Researcher: The binder covers a patch of helices and loops near the C-terminal end of the target, a response regulator receiver domain protein from Bacteroidaceae.

The target's sequence is MTSQKARILLVDDHTLILQGIKHVVSQMPEIEKVYTASSGAEAMLLIDMQPFDIYLLDVELPDTNGFELIDKILQKHPEARILVNTMHEEIWILKRLTKASISGAILKSADINELTLAIQTILKGGQYLCKRFKTILNRMQTEEQIKEQLTLREMEVLQAIAKGFNTREIADLLHVSNNTIETHRKSLMSKLEARNAVDLVLKAINLGIIPLDSK

The starting design, a 66-residue minibinder, is SSERAEKILKMLFKIIKHMPPEDKKEFIDDLREKIKENIGEGLLSPEFLEELEEFAKEEKKKEAKQ

How do they meet?

Modeller: All the structures and binding outcomes here are computational predictions, not measurements. The binder's first helix lies across the target's Ala162, Val201, Ile205 and Leu212, and its second covers Asn196, Ala197, Val198 and Leu202. The patch is largely nonpolar, with polar side chains around it.

Researcher: What happens with methionine in place of the binder's Glu6, which has no steady contact with the target?

Modeller: That mutant scores below the starting design, and the calculation cannot place it reliably on the target. The contacts don't explain why.

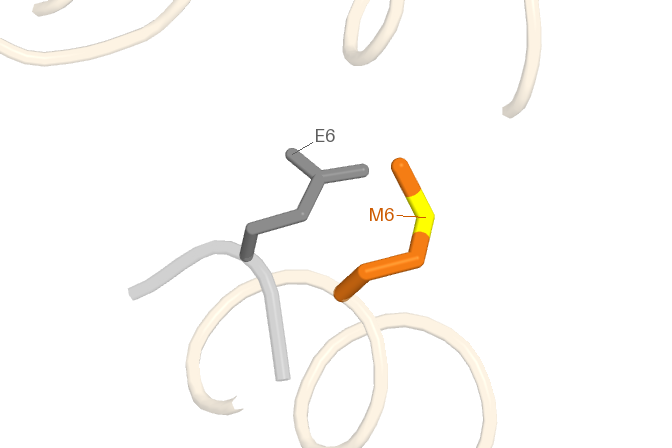
Methionine in place of Glu6, with the old side chain gray and the new one orange; target residues, blue in the close-ups, are too distant to appear here. Throughout, dashed lines are the polar contacts of just the one model drawn; the discussion ignores those that don't recur across predictions.

Researcher: Take threonine in place of Arg4, phenylalanine in place of Ile15 and tyrosine in place of Phe27. Arg4 hydrogen-bonds to the target's Asn206 and touches Leu212, Ile15 rests on Ala162, Gly164 and Val201, and Phe27 covers Ala197 and Val198.

Modeller: The calculation disfavors the trio, and its position is uncertain. Threonine may be too short to reach Asn206, or the larger aromatic side chains may fit poorly, but the effects can't be separated.

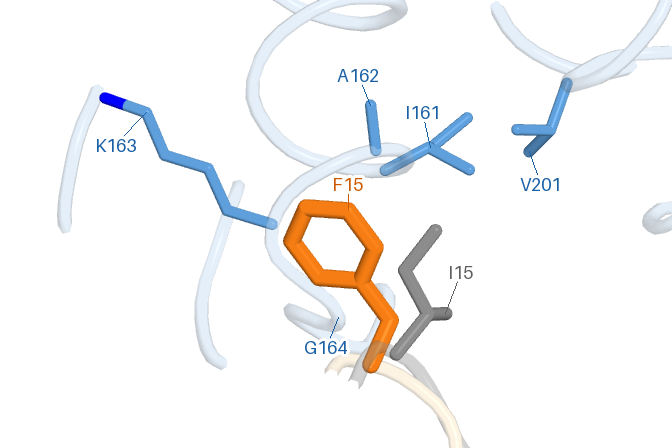
Phenylalanine in place of Ile15, overlaid on the earlier pose, near the target's Ala162, Gly164 and Val201.

Researcher: The binder's Ile8 nestles against the target's Ile205 and Leu212. What about methionine in place of Ile8?

Modeller: It scores below the start, with no dependable pose. Methionine is also nonpolar, so the loss may reflect shape: a flexible chain replaces a compact, branched one.

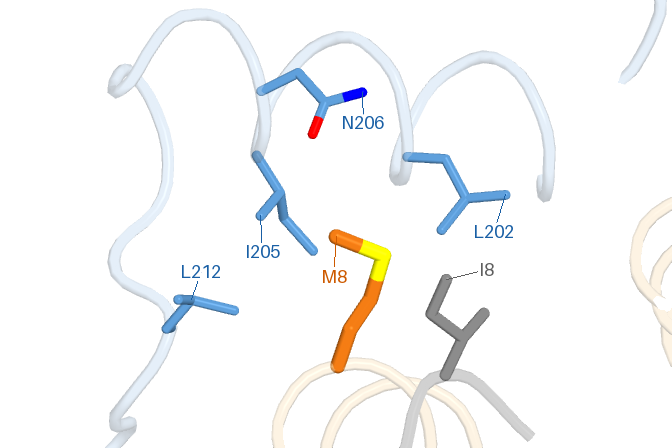
Methionine in place of Ile8, beside the target's Leu202, Ile205, Asn206 and Leu212.

Researcher: And glutamine in place of Ile8, with leucine in place of Phe27, the ring over the target's Ala197 and Val198?

Modeller: This pair is disfavored, and how it would sit is unclear. A polar amide probably suits Ile205 and Leu212 poorly, and leucine offers less surface than a ring. Either could be responsible.

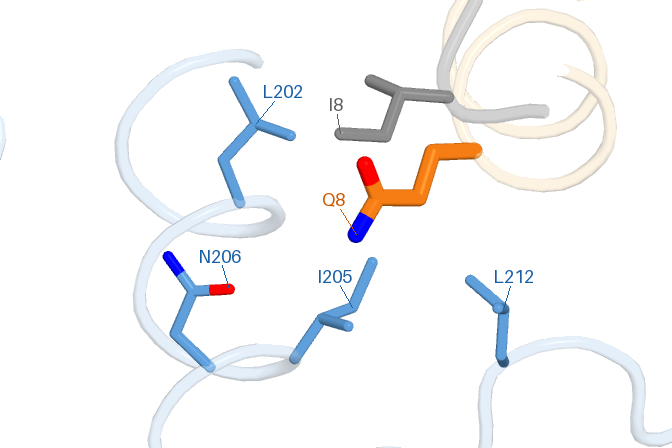
Glutamine in place of Ile8, near the target's Ile205 and Leu212.

Researcher: Lysine in place of Arg4 keeps the positive charge beside the target's Asn206 and Leu212. How does it fare?

Modeller: It scores below the starting design and gives no trustworthy arrangement. Charge alone seems insufficient. Arginine's longer reach and flat, hydrogen-bonding tip may be what suits this spot.

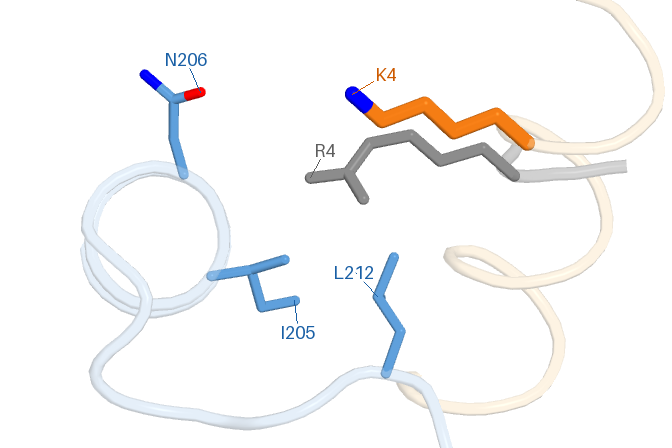
Lysine in place of Arg4, with the target's Ile205, Asn206 and Leu212.

Researcher: The binder's Lys7 only grazes the target's Leu212. What does asparagine in place of Lys7 do?

Modeller: The calculation disfavors it and leaves the placement in doubt. So faint a contact explains little, though asparagine's weak tendency to form a helix could matter.

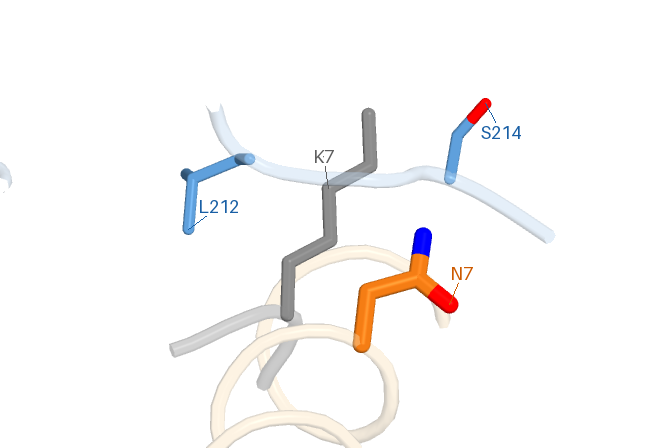
Asparagine in place of Lys7, overlaid on the earlier pose, near the target's Leu212 and Ser214.

Researcher: What about lysine in place of Asp30, which leans on the target's Asn196 and Val198?

Modeller: That mutant scores below the start, without a reliable pose. The short aspartate may fit better there, and a positive charge may be unwelcome near the target's Arg195.

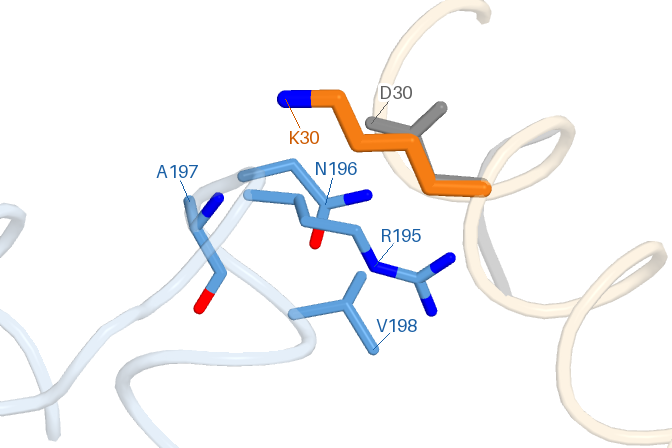
Lysine in place of Asp30, overlaid on the earlier pose, by the target's Arg195, Asn196 and Val198.

Researcher: Suppose we have tryptophan in place of Ile15, over the target's Ala162, Gly164 and Val201.

Modeller: It is disfavored, and no convincing complex emerges. Alanine and glycine leave the target's backbone close to the binder, so there is probably little room for a double ring. That would also fit the mutant carrying phenylalanine here.

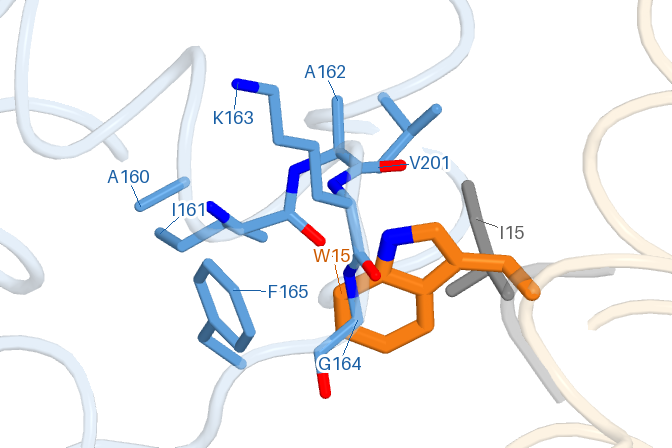
Tryptophan in place of Ile15, overlaid on the earlier pose, against the target's Ala162, Gly164 and Val201.

Researcher: Consider asparagine in place of His18 with arginine in place of Lys36. His18 just brushes the target's Lys163 and Gly164, and Lys36 makes no lasting contact.

Modeller: This mutant scores above the start and becomes the best design so far, so both changes carry forward. Asn18 hydrogen-bonds to the backbone of the target's Lys163, and the binder's Met19 now settles on Gly164. Arg36 has no steady partner. The new bond is a plausible cause, since a small amide suits exposed backbone, but neither change appears alone.

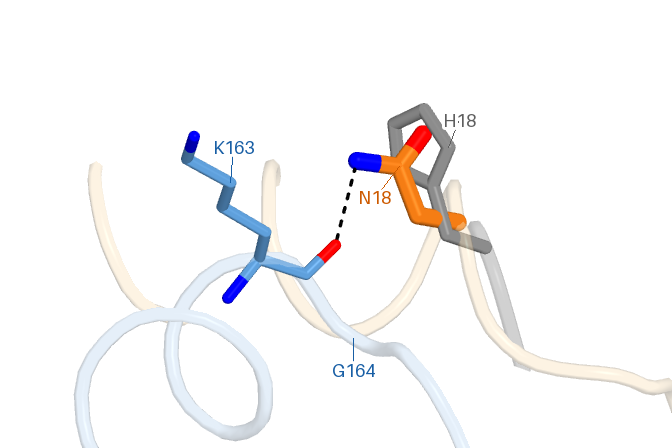
Asparagine in place of His18, next to the target's Lys163 and Gly164.

Researcher: On that design, what of threonine in place of Ile8, valine in place of Met11 and serine in place of Leu12? Ile8 now touches the target's Leu212, Met11 spans Ile205, Ile210 and Leu212, and Leu12 skims Val201 and Leu202.

Modeller: It scores far below the best design so far, with its position unresolved. All three side chains shrink and two turn polar, which likely strips away much of the first helix's nonpolar face.

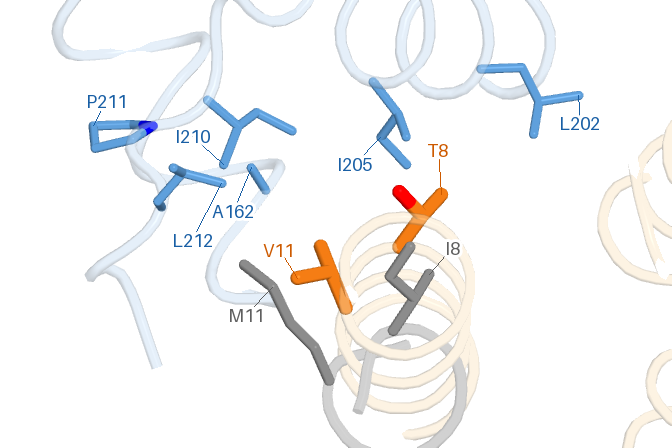
Valine in place of Met11 and threonine in place of Ile8, near the target's Ile205, Ile210 and Leu212.

Researcher: How about valine in place of Ile8, by the target's Leu212, and glycine in place of Leu31, which rests on Val198?

Modeller: The calculation strongly disfavors them and finds no firm placement. Valine is one carbon smaller, while glycine removes a whole side chain and tends to loosen a helix. Both could contribute.

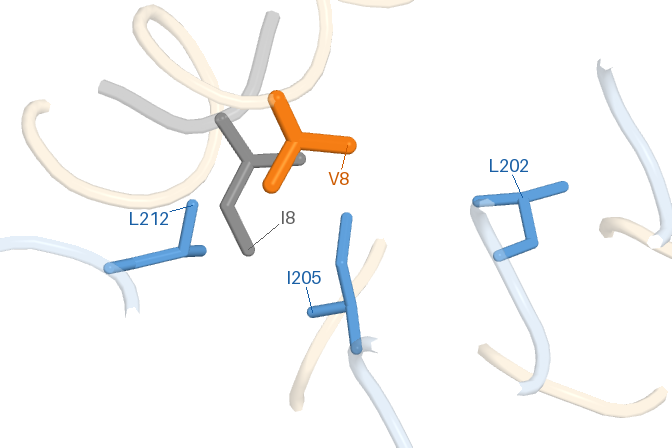
Valine in place of Ile8, in the mutant with glycine at 31, near the target's Leu202, Ile205 and Leu212.

Researcher: And valine in place of Ile8 with tyrosine in place of Phe27? The old residues meet the target's Leu212, and Ala197 and Val198, respectively.

Modeller: That scores far below the best design so far, and the pose is doubtful. Valine may leave a gap, or tyrosine's hydroxyl may lack a partner on this nonpolar surface. Neither is isolated.

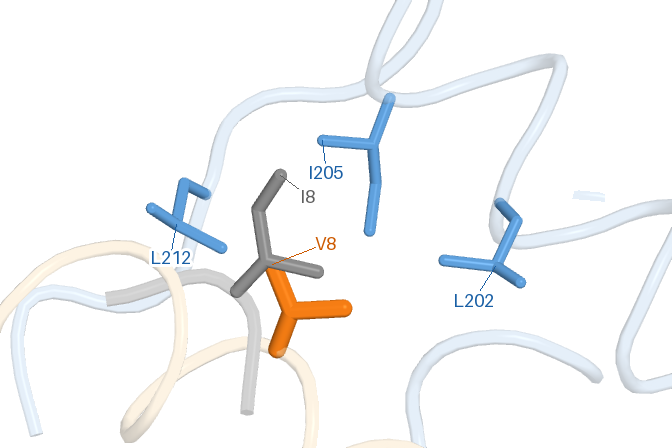
Valine in place of Ile8, in the mutant with tyrosine at 27, beside the target's Leu202, Ile205 and Leu212.

Researcher: Pro20, in the loop between the binder's first two helices, touches the target's Asn166. What happens with lysine in place of Pro20?

Modeller: The calculation strongly favors it, and it is kept in the best design so far. Lys20 lies against the target's Glu169 and forms a salt bridge with it. The binder's Asp23 gains a hydrogen bond to Asn166, though it also nears the like-charged Glu169, and Met11 loses touch with Ile210. The gain probably comes from pairing opposite charges, perhaps helped by a loop freed from proline's rigidity.

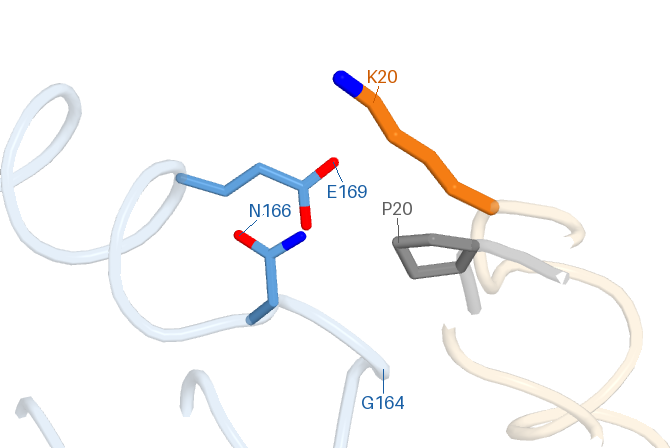
Lysine in place of Pro20, with the target's Gly164, Asn166 and Glu169.

Researcher: Take aspartate in place of Lys14, aspartate in place of Asn18 and glutamine in place of Asp30. Lys14 sits near the target's like-charged Lys215, Asn18 bonds to the Lys163 backbone, and Asp30 contacts Asn196 and Val198.

Modeller: Together they score far below the best design so far, with no credible pose. Any relief of repulsion at 14 seems outweighed. Aspartate at 18 cannot donate a hydrogen bond as asparagine can, and glutamine at 30, like lysine earlier, is longer and lacks the negative charge. Which matters most is unknown.

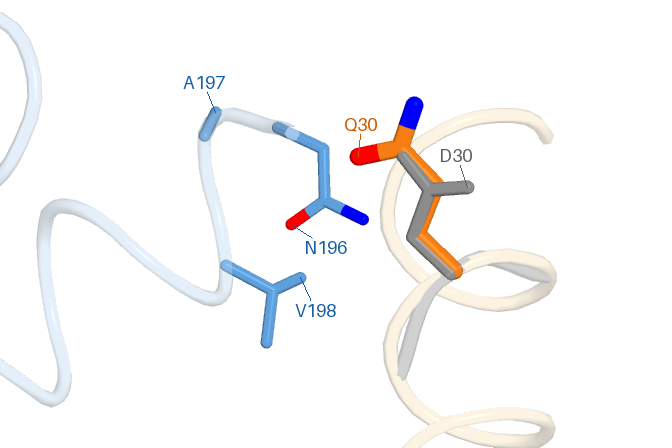
Glutamine in place of Asp30, overlaid on the earlier pose, near the target's Asn196, Ala197 and Val198.

Researcher: What about arginine in place of Lys34 and alanine in place of Glu37? Lys34 now forms a salt bridge with the target's Asp199, touches Leu202 and lies near Arg195, while Glu37 pairs with Arg195.

Modeller: This mutant is heavily disfavored, and its placement is unreliable. Alanine cannot keep the salt bridge, which may leave a bulkier positive group at 34 facing Arg195 with less to offset the repulsion.

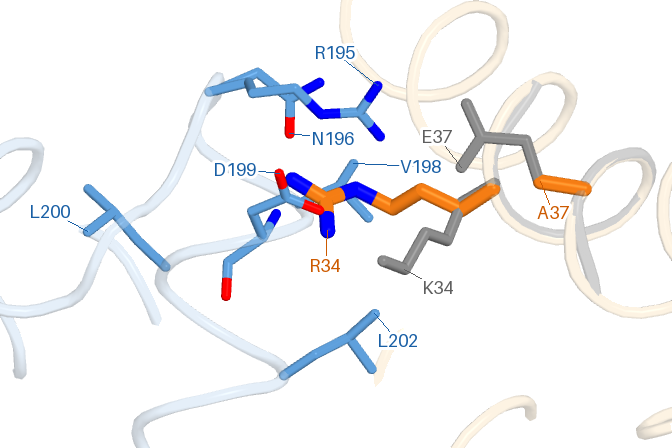
Arginine in place of Lys34 and alanine in place of Glu37, overlaid on the earlier pose, around the target's Arg195, Asp199 and Leu202.

Researcher: What does leucine in place of Phe27 do by itself, where the ring covers the target's Ala197 and Val198?

Modeller: It scores far below the best design so far. Leu27 meets Asn196 and Val198, and other contacts shift: the binder's Met11 gains Ala162, and Leu12 gains Val198 and Leu202. The hydrogen bonds from Arg4 to Asn206 and from Asn18 to Lys163 disappear, as does Met19's contact with Gly164. The phenyl ring seems to hold the binder where those distant contacts can form.

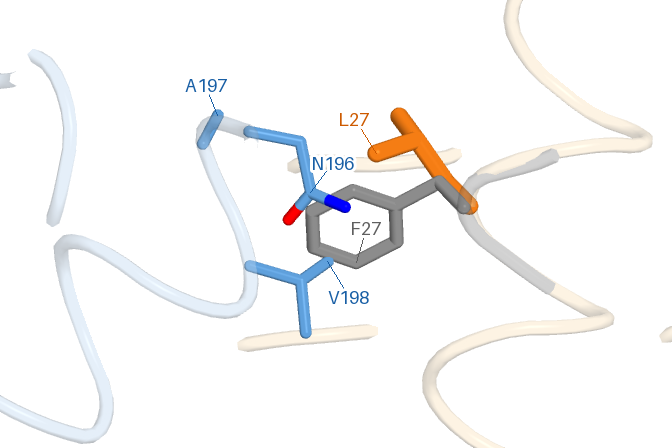
Leucine in place of Phe27, with the old binder overlaid on the new pose, by the target's Asn196, Ala197 and Val198.

Researcher: Consider alanine in place of Lys7, threonine in place of Ile15 and lysine in place of Glu41. Lys7 now rests on the target's Leu212, Ile15 touches Ala162, and Glu41 has no steady contact.

Modeller: The set scores above the best design so far, and all three changes are kept. Ala7 still touches Leu212. Thr15 stays against Ala162 and adds a hydrogen bond to its backbone, while Lys41 has no stable partner. A small hydroxyl side chain may suit the spot where tryptophan fared poorly, and alanine supports a helix better than asparagine, but no single change can take the credit.

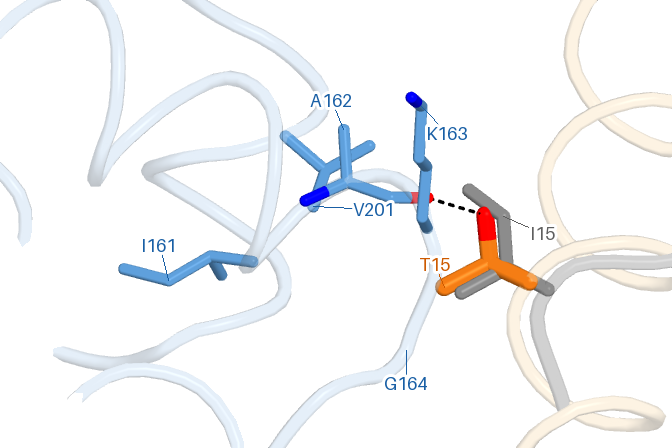
Threonine in place of Ile15, near the target's Ala162, Gly164 and Val201.

Researcher: Which design is best overall?

Modeller: That one. It scores far above the start, with a confidently predicted interface, and its new residues are Ala7, Thr15, Asn18, Lys20, Arg36 and Lys41.

Its sequence is SSERAEAILKMLFKTIKNMKPEDKKEFIDDLREKIRENIGKGLLSPEFLEELEEFAKEEKKKEAKQ

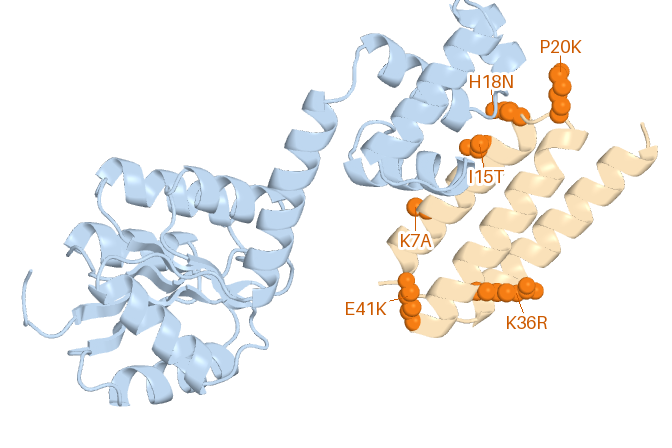
The whole final complex, with the target pale blue, the binder pale orange and side chains that differ from the start as orange spheres.

Researcher: So what does this target want from a binder?

Modeller: The predictions favor a closely fitted nonpolar center. The binder's Ile8 and Met11 cover the target's Ile205 and Leu212, Leu12 meets Val201, and Phe27 and Leu31 cover Val198, with a short Asp30 alongside.

Around that center they favor well-matched polar partners: the binder's Arg4 and Asp23 for the target's Asn206 and Asn166, and small hydrogen-bonding side chains at 15 and 18 for the backbone of Ala162 and Lys163. Opposite charges pair the binder's Lys20, Lys34 and Glu37 with the target's Glu169, Asp199 and Arg195.

They disfavor bulky rings at 15, lysine at 4 or 30, asparagine at 7, methionine at 6, and shrinking the side chains of the nonpolar center or making them polar. Every mutant that replaces Ile8 or Phe27 scores lower, although several of these lessons rest on changes made together.